Shaping an antibody against a DUF7660 domain from Pseudomonas

A surface that mixes greasy side chains with charges poses a double problem: a binder must cover the nonpolar parts without stranding a charge away from water or a partner. The target, a DUF7660 domain-containing protein from Pseudomonas, offers such a surface, with alanines, leucines and aromatic rings lying among acidic and basic residues on helices and loops.

The target sequence, which may be one domain of the protein, is: MTMSVDLDELLERVTDEQSFIEFVAALGADFSRERALEKATPSSAYQAGALGWENGSVDTFLDAAAAWAMATSRNAQADAAVSNVWQRCAEILLAGKFYE

The starting antibody Fv, with its heavy and light variable domains, is: VH: QVQLVQSGGEVKKPGASVKVSCKASGYTIRLFPHSWVRQAPGQGLEWMGWINPYDGATNYEQKFQGRVTMTTDTSTGTAYMELRSLTSDDTAVYYCARHLFDKDIYEFLNAMGVWGQGTTVTVSS VL: DIQLTQSPDSLAVSLGERATINCKSSQSLFDSKNQKNYLAWYQQKPGQPPKLLIYWADKRESGVPDRFSGSGSGTDFTLTISSLQAEDVAVYYCQQFLQDPTTFGGGTKVDIK

Predicted structure:
């Protein structure tokens, strides 16, 4: 029923610098928690980690975030989608988790 | 762990509407485009449309324009497809599917890598 | 709209033998900007959703056995199963994803002879 409610719920509430900082901290904690879980029960090299992380290094994380940002900025039908730059930045960072 | 789980089968009378749900798990639905595809008994695959939750954009196949509405509830991670004014020709299995992303060309592709299990909708008088 | 024609409609192939499925597009699927053919192949077993096998005409999706290969360019494409296994009995569909509306071929049923 419930997906990654902590990060997804925090994302929905990102409206200003403070809530963005809280999101960034939560994203980092999510990765730390996955590293701890992977140490106990390793996933294969081709699988996402226990909490869904597909990118385990800074370069692949940033590459995925940038690629997602580029793909979604070229969507001509998105004119009303984002009025909140802090939430957009949070989305870009979250995308770095998933796009390997 | 990445998966799409759809609502159960439904039996409808002509003229009614159906709303099929598609629950995403293992990823953040808001970040990915999704399509709905249907398959009538013994027939091939028919694309109905896509939705981009991150910007709200939709594109419906012309045949369904005016009868279909695709939405996403990002707080529950669930996509919905509603088809109105049903006829017996709408009897089919309805699938939701997540689009692929290609990082090398920075594009979402209308090829579909993750599929729900399907929802059978039967329209009979 | 781009129409895809698959052939044959069905085929029966002995275990361990090669199965060849063709897909012909009414328009070229090659995009010169990306240098890619916008064609995918799916496998569908009875009672199951389609499963993506190949995209970009020749790129295998992760976890797909290497006996499945795709080839072709422009308007003519082929899915080859180099050594048919019992679990490969299914209907196979091609899909063009160059332009909306994305469209599928009519399917090719593969059985064991």
């Amino acid at each position: 029923m419930t997906m990654s409610v902590d990060l997804d719920e925090l994302l929905e509430r990102v409206t200003d610098e403070q809530s963005f900082i809280e999101f960034v901290a939560a994203l980092g904690a999510d990765f730390s928690r996955e590293r701890a879980l992977e140490k106990a029960t390793p996933s294969s090299a081709y699988q996402a980690g226990a909490l869904g992380w597909e990118n385990g290094s800074v370069d692949t994380f940033l590459d995925a975030a940038a690629a997602w940002a580029m793909a979604t900025s070229r969507n001509a039908q998105a004119d009303a989608a984002v009025s909140n730059v802090w939430q957009r930045c949070a989305e870009i960072l979250l995308a770095g988790k998933f796009y390997e | 762990q990445v998966q799409l789980v759809q609502s159960g089968g439904e039996v409808k009378k002509p003229g009614a509407s159906v709303k099929v749900s598609c629950k995403a798990s293992g990823y953040t639905i808001r970040l990915f485009p999704h399509s709905w595809v249907r398959q009538a008994p013994g027939q091939g695959l028919e694309w109905m449309g896509w939705i981009n939750p991150y910007d709200g954009a939709t594109n419906y196949e012309q045949k369904f324009q005016g009868r279909v509405t695709m939405t996403t509830d990002t707080s529950t991670g669930t996509a919905y497809m509603e088809l109105r004014s049903l006829t017996s020709d709408d009897t089919a299995v309805y699938y939701c599917a997540r689009h692929l992303f290609d990082k090398d060309i920075y594009e979402f592709l209308n090829a579909m890598g993750v599929w729900g299990q399907g929802t059978t909708v039967t329209v009979s008088s | 709209d781009i129409q895809l024609t698959q052939s044959p409609d069905s085929l029966a192939v002995s275990l361990g033998e090669r199965a060849t499925i063709n897909c012909k597009s009414s328009q070229s699927l090659f995009d010169s900007k990306n240098q890619k053919n916008y064609l995918a192949w799916y496998q569908q077993k009875p009672g199951q959703p389609p499963k993506l096998l190949i995209y970009w005409a020749d790129k295998r999706e992760s976890g797909v056995p290497d006996r499945f290969s795709g080839s072709g360019s422009g308007t003519d494409f082929t899915l080859t199963i180099s050594s048919l296994q019992a679990e490969d009995v299914a209907v196979y569909y091609c899909q063009q994803f160059l332009q909306d509306p994305t469209t599928f071929g009519g399917g090719t049923k593969v059985d064991i002879k």

All structures and binding effects here are computed from modelled interfaces, and none is measured. Numbering runs sequentially along each chain and follows no antibody scheme. Antibody residues are marked by their chain, and unmarked residues belong to the target. The starting interface involves only heavy-chain contacts, chiefly from the loops CDR-H1, CDR-H2 and CDR-H3. Each candidate is built on the best design so far, the incumbent, and compared with it.

The first candidate is heavy Thr28Trp/Asp55Gln. In CDR-H1, heavy Thr28 hydrogen-bonds to Asp8 and packs against Leu94 and Phe98, while heavy Asp55 in CDR-H2 only grazes the target. In simulations of the complex, the variant is predicted to bind less favorably than the incumbent. No reliable pose emerges, so any reason is a guess, but tryptophan is bulky and lacks threonine's hydroxyl.

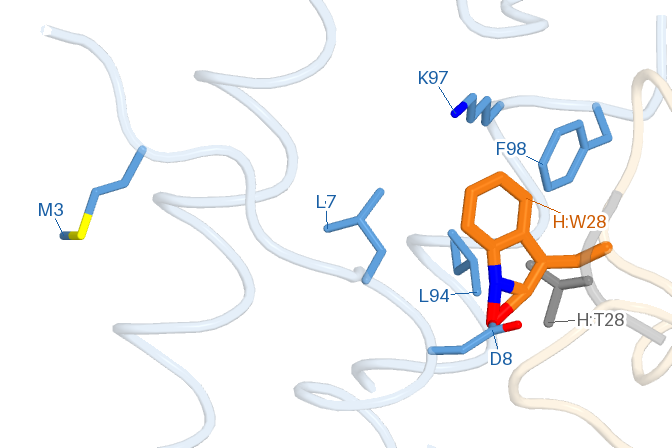
Heavy Thr28Trp is shown near Asp8, Leu94 and Phe98, with the old side chain gray, the new one orange and target residues blue. The close-ups each come from a single predicted structure, whose polar contacts are dashed; the text goes by what most predictions agree on, which may be fewer bonds.

Next comes heavy Leu31Ala/Asp55Glu. Heavy Leu31 in CDR-H1 nestles among Trp68, Glu91, Leu94, Ala95 and Phe98, whereas heavy Asp55 is peripheral. For this variant, the predicted binding is worse. The model cannot place it with confidence. Alanine would plausibly leave a hydrophobic gap, though the glutamate may also contribute.

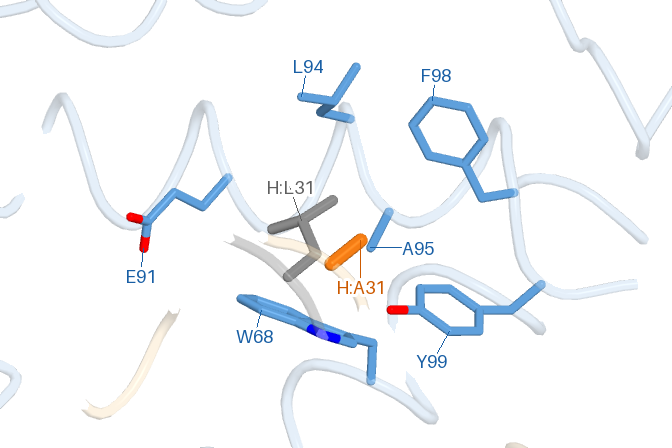
Heavy Leu31Ala is shown among Trp68, Leu94, Ala95 and Phe98.

Heavy Phe101Leu alters a CDR-H3 residue that rests on Ala67, Ala71 and Tyr99. Evaluated for its effect on binding, it receives a favorable prediction and becomes the incumbent. The leucine packs against Ala67 and Trp68, and the pose shifts: heavy Tyr54 gains a hydrogen bond to Arg88 and heavy Gln1 a backbone bond to Ala50, while bonds to Gln87 and Glu12 are lost. A smaller, branched hydrophobe probably lets the antibody settle better against the helix.

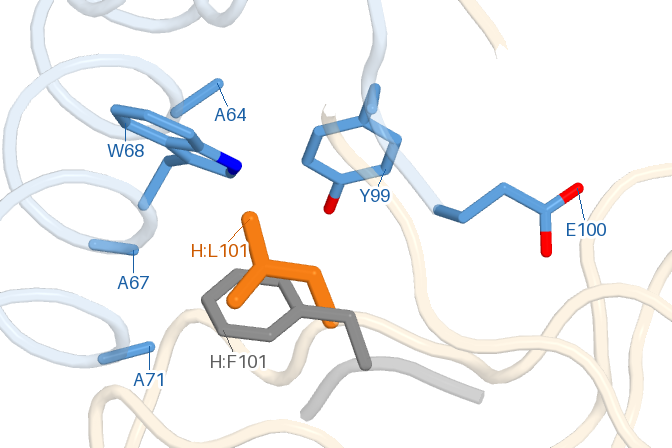
Heavy Phe101Leu is shown beside Ala67, Trp68, Ala71 and Tyr99.

Heavy Arg30Lys changes the CDR-H1 residue that forms salt bridges with Glu12 and Glu91. Given this substitution, the model expects essentially unaltered binding, and the incumbent stays. Lysine keeps both bridges, which suggests that the positive charge matters more than the group carrying it.

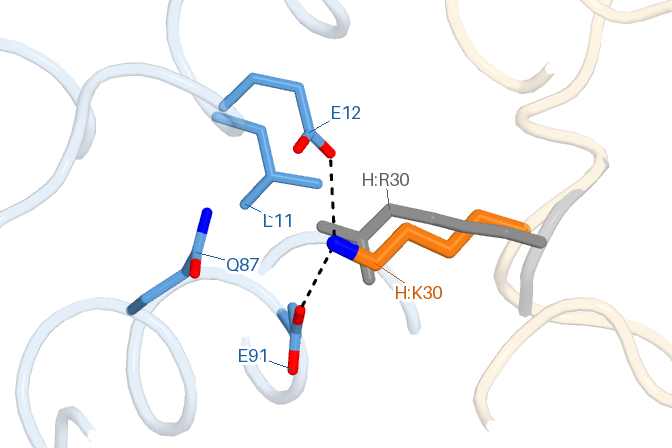
Heavy Arg30Lys is shown with Glu12 and Glu91.

In heavy Gly26Asn/Leu101Lys, the CDR-H1 glycine skims Leu51, Gly52 and Phe98, and the leucine lies on Ala67 and Trp68. The pair seems to diminish predicted affinity. The asparagine remains marginal, and the lysine leaves the helix, merely brushing Tyr99 and Glu100. A charged side chain is probably a poor match for the nonpolar patch it inherits.

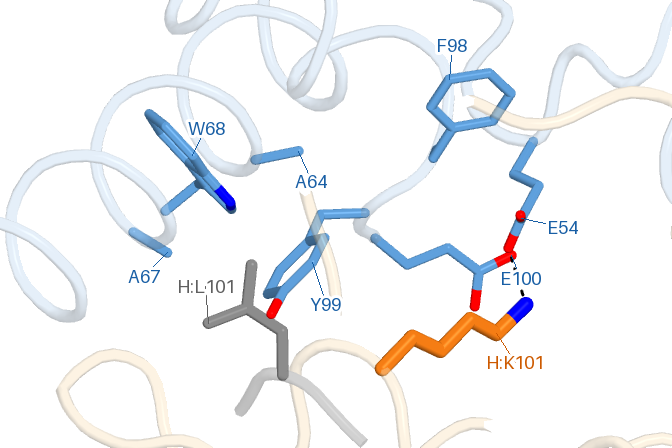
Heavy Leu101Lys is shown near Ala67, Trp68, Tyr99 and Glu100.

Heavy Leu101Phe/Tyr106Leu replaces two CDR-H3 residues, the leucine on Ala67 and Trp68 and the tyrosine on Ala67 and Met70. In simulations, the variant is expected to bind less favorably than the incumbent. Heavy Leu106 keeps the tyrosine's partners, but heavy Phe101 returns to its original contacts, and the salt bridge from heavy Arg98 to Glu54 disappears. Undoing the earlier gain at heavy 101 could be explanation enough.

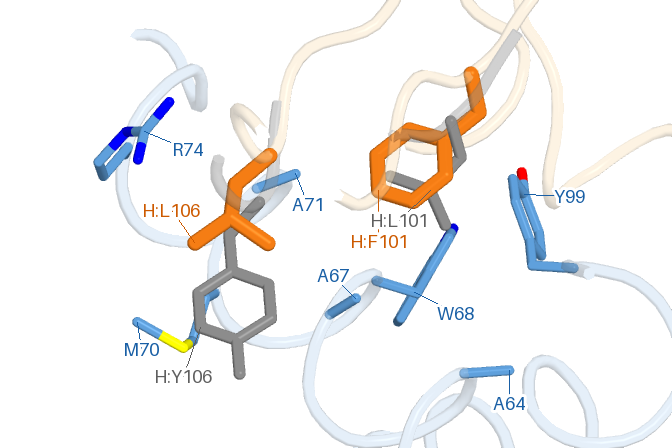
Heavy Leu101Phe/Tyr106Leu is shown with Ala67, Trp68, Met70 and Tyr99.

Heavy Thr28Lys/Leu101Tyr exchanges the threonine bonded to Asp8 and the leucine against Ala67 and Trp68. For this candidate, the modelled interface binds far worse. It has no dependable pose. Lysine might seem a natural partner for Asp8, but its length may be awkward there, and tyrosine brings a ring back to heavy 101. Either could be responsible.

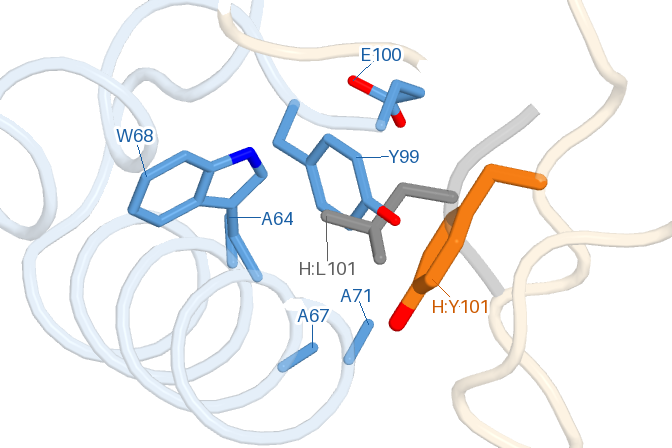
Heavy Leu101Tyr is shown near Ala67, Trp68 and Tyr99.

Heavy Leu31Tyr/Gly113Tyr enlarges the leucine among Trp68, Glu91, Leu94 and Ala95, along with a CDR-H3 glycine that has no steady contact. The computed verdict on binding is unfavorable. Heavy Tyr31 reaches Leu11 but loses Ala95, and heavy Tyr113 hardly meets the target. The neighboring heavy Arg30 loses its salt bridge to Glu12, so the ring at heavy 31 may be crowding CDR-H1 out of position.

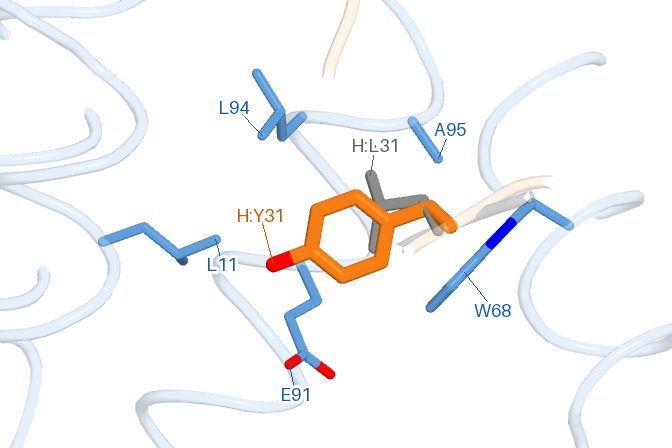
Heavy Leu31Tyr is shown among Leu11, Trp68, Glu91, Leu94 and Ala95.

Heavy Leu101Phe/Lys103Asn changes the leucine on Ala67 and Trp68 and a CDR-H3 lysine lying along Asp63, Ala64, Ala67 and Tyr99. Given these substitutions, the model expects greatly diminished binding. It finds no convincing pose. Phenylalanine is already disfavored at heavy 101, and asparagine probably adds to the cost by removing a long, positive side chain from an acidic neighborhood.

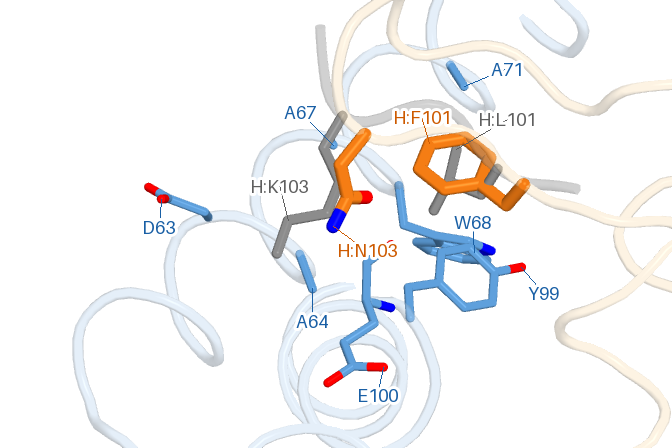
Heavy Leu101Phe/Lys103Asn is shown with Asp63, Ala67, Tyr99 and Glu100.

Heavy Leu101Pro/Tyr106Leu again alters the two residues that share Ala67, one also touching Trp68 and the other Met70. The combination appears to lower predicted affinity. Heavy Leu106 holds its place, but the proline touches only Tyr99, and the heavy Arg98 bridge to Glu54 is lost. Proline is short and constrains the backbone, so it may be unable to cover the patch that leucine does.

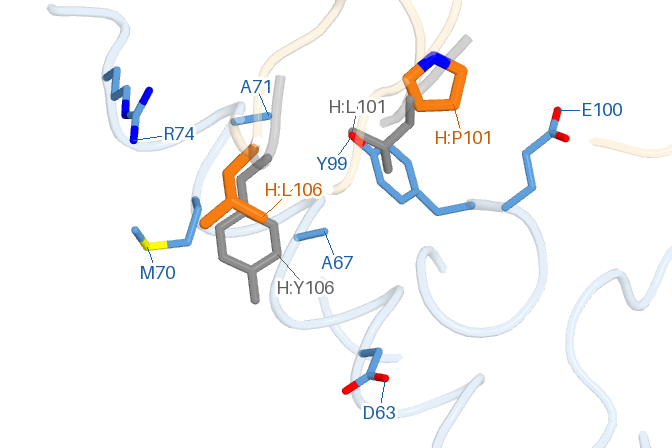
Heavy Leu101Pro/Tyr106Leu is shown near Ala67, Met70 and Tyr99.

Heavy Tyr27Phe/Leu101Phe removes the hydroxyl from a CDR-H1 ring resting on Phe98 and replaces the leucine on Ala67 and Trp68. The simulated complex is predicted to be less favorable than the incumbent's. Heavy Phe27 still meets Phe98, and heavy Phe101 adds Ala71 and Tyr99, yet heavy Lys103 comes away from Asp63 and Ala64. A larger side chain can apparently gain contacts while costing its neighbors theirs.

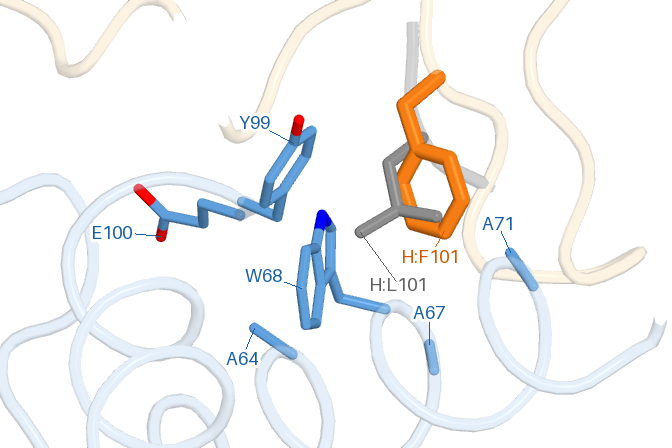
Heavy Leu101Phe is shown with Ala64, Ala67, Trp68, Ala71 and Tyr99.

Heavy Thr28Ile/Tyr54Trp replaces two hydroxyl-bearing residues. The threonine bonds to Asp8, and the CDR-H2 tyrosine packs on Trp68, Thr72 and Glu91 while hydrogen-bonding to Arg88 and Glu91. For this variant, binding is predicted to be worse. Isoleucine packs against Asp8, Leu94 and Phe98 without the hydrogen bond, and tryptophan retains only Thr72. Added hydrophobic surface probably cannot repay the lost polar bonds.

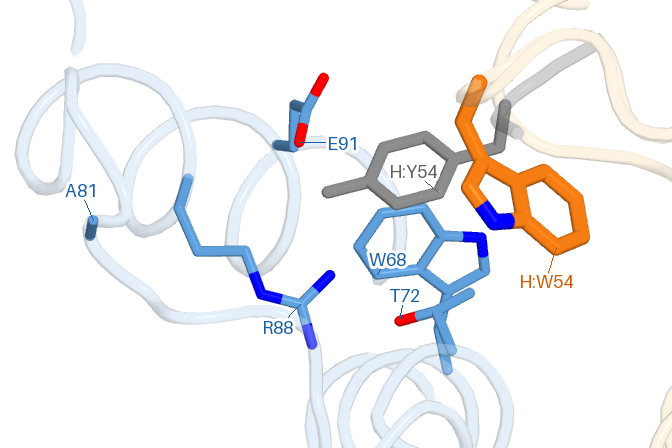
Heavy Tyr54Trp is shown with Trp68, Thr72, Arg88 and Glu91.

Heavy Leu101Gly/Phe108Trp removes the side chain on Ala67 and Trp68 and enlarges a CDR-H3 ring lying on Trp68, Ala71 and Thr72. On evaluation, the prediction is strongly unfavorable. No trustworthy pose results. Glycine may leave a cavity and loosen the loop, and tryptophan may not fit, but their effects cannot be separated.

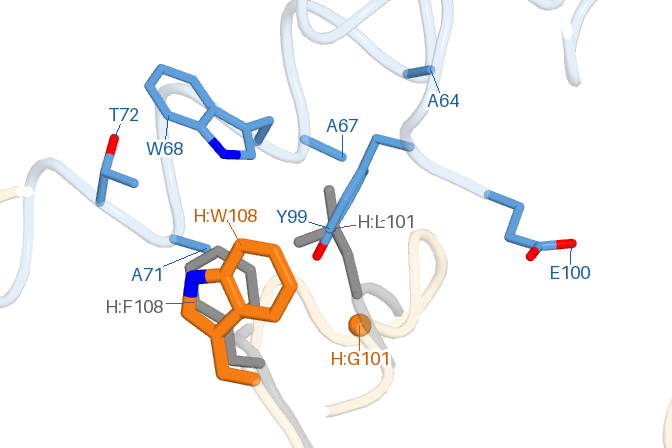
Heavy Leu101Gly/Phe108Trp is shown near Ala67, Trp68, Ala71 and Thr72.

Heavy Ile105Leu/Tyr106Gly changes a CDR-H3 isoleucine with no steady contact and the tyrosine on Ala67 and Met70. Given this pair, the model expects improved binding, and it becomes the incumbent. Both new residues make backbone hydrogen bonds with Arg74, and the glycine also bonds to the backbone of Ala71. Shedding the ring may let the loop's main chain approach the helix, although the leucine could share the credit.

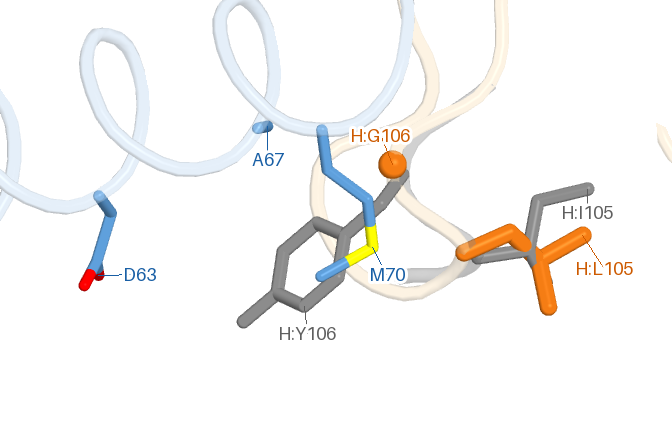
Heavy Ile105Leu/Tyr106Gly is shown beside Asp63, Ala67 and Met70.

Heavy Tyr54Leu/Gly106Asp replaces the tyrosine bonded to Arg88 and Glu91 and the glycine bonded to Ala71 and Arg74. The pair seems to weaken predicted affinity. The aspartate keeps the backbone bonds and adds packing on Ala67 and Met70, while the leucine keeps Trp68 and Thr72 but loses both hydrogen bonds. That loss is a likely cause, though a carboxylate against nonpolar residues may also cost something.

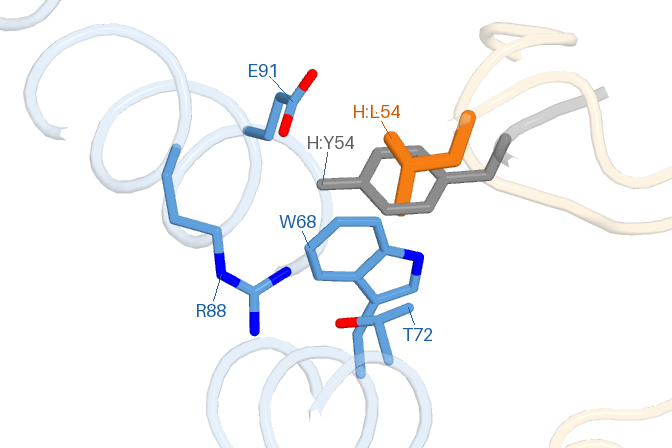
Heavy Tyr54Leu is shown with Trp68, Thr72, Arg88 and Glu91.

Heavy Phe32Ile/Asp55Ala alters a CDR-H1 ring touching Trp68, Phe98 and Tyr99, and an aspartate that just brushes Asn75. In simulations, the variant is predicted to bind more favorably than the incumbent, and it takes its place. The isoleucine touches only Tyr99 and the alanine has no steady partner, but heavy Thr28 gains Phe98 and heavy Phe108 gains Tyr99. The contacts do not clearly explain the result; relief of crowding and removal of a negative charge near an acidic target are both plausible.

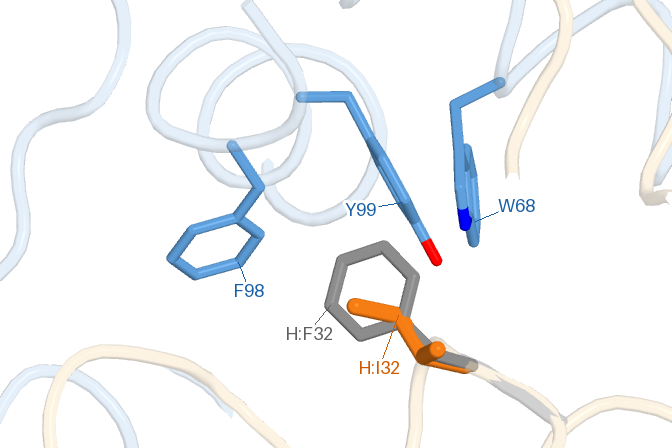
Heavy Phe32Ile is shown with Trp68, Phe98 and Tyr99.

Heavy Arg30Lys/Gly106Gln changes the arginine bridging Glu12 and Glu91 and the glycine bonded to the backbone of Ala71. For this variant, the modelled interface binds better, making it the incumbent. Lysine preserves both bridges. Glutamine keeps the Ala71 bond, makes a backbone bond with Arg74 and packs on Ala67 and Met70. Since the lysine alone was neutral on an earlier background, the slim, uncharged glutamine is the likelier source of the gain.

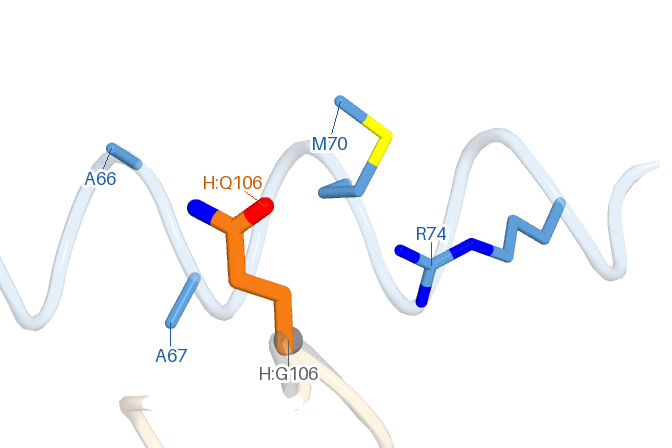
Heavy Gly106Gln is shown with Ala67, Met70 and Arg74.

Heavy Ile32Phe/Gln106Tyr restores two starting residues, replacing the isoleucine on Tyr99 and the glutamine that meets Ala67, Met70, Ala71 and Arg74. The computed assessment of binding is strongly unfavorable. The rings add contacts with Phe98 and Ala66, but heavy 106 loses its bond to Arg74, heavy Arg98 leaves Tyr99, and heavy Lys103 loses a bond to the backbone of Thr60. Together, the rings probably hinder the seating of CDR-H3.

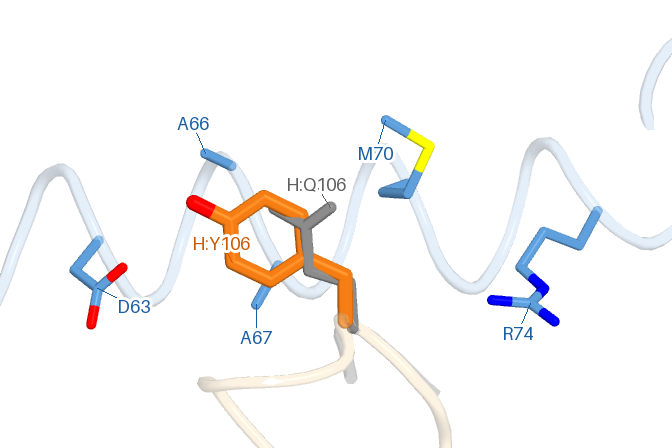
Heavy Gln106Tyr is shown with Ala66, Ala67, Met70 and Arg74.

The best design overall carries heavy Arg30Lys/Phe32Ile/Asp55Ala/Phe101Leu/Ile105Leu/Tyr106Gln, with the light chain unchanged. It is predicted to bind far better than the start, through a confidently modelled interface.

Its sequence is: VH: QVQLVQSGGEVKKPGASVKVSCKASGYTIKLIPHSWVRQAPGQGLEWMGWINPYAGATNYEQKFQGRVTMTTDTSTGTAYMELRSLTSDDTAVYYCARHLLDKDLQEFLNAMGVWGQGTTVTVSS VL: DIQLTQSPDSLAVSLGERATINCKSSQSLFDSKNQKNYLAWYQQKPGQPPKLLIYWADKRESGVPDRFSGSGSGTDFTLTISSLQAEDVAVYYCQQFLQDPTTFGGGTKVDIK

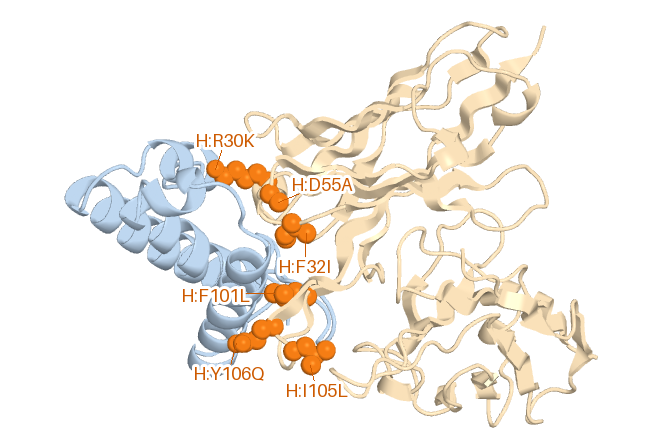
The whole final complex is shown with the target pale blue, the binder pale orange and the side chains that differ from the start as orange spheres.

The predictions favor moderately sized hydrophobes over the target's nonpolar center: heavy Leu31 against Trp68 and Leu94, heavy Leu101 against Ala67 and Trp68, and heavy Ile32 on Tyr99, with heavy Phe108 retained beside them. Around that center, they favor matched polar groups. These are a small hydroxyl at heavy 28 for Asp8, a positive charge at heavy 30 for Glu12 and Glu91, and tyrosine at heavy 54 for Arg88 and Glu91. In CDR-H3, the favored design keeps heavy Lys103 near Asp63 and Glu100, pairs heavy Arg98 with Glu54 and heavy Glu107 with Arg74, and uses glutamine at heavy 106 to cover Met70 while the backbone bonds to Ala71 and Arg74.

The predictions disfavor a ring at heavy 101 and, on evidence from paired substitutions only, a charge, proline or glycine there. With the same caution, they argue against shrinking or enlarging heavy Leu31, removing the hydroxyls at heavy 28 and 54, and restoring rings at heavy 32 and 106 together. On this surface, they favor side chains that fit well enough to leave the surrounding hydrogen bonds and salt bridges in place.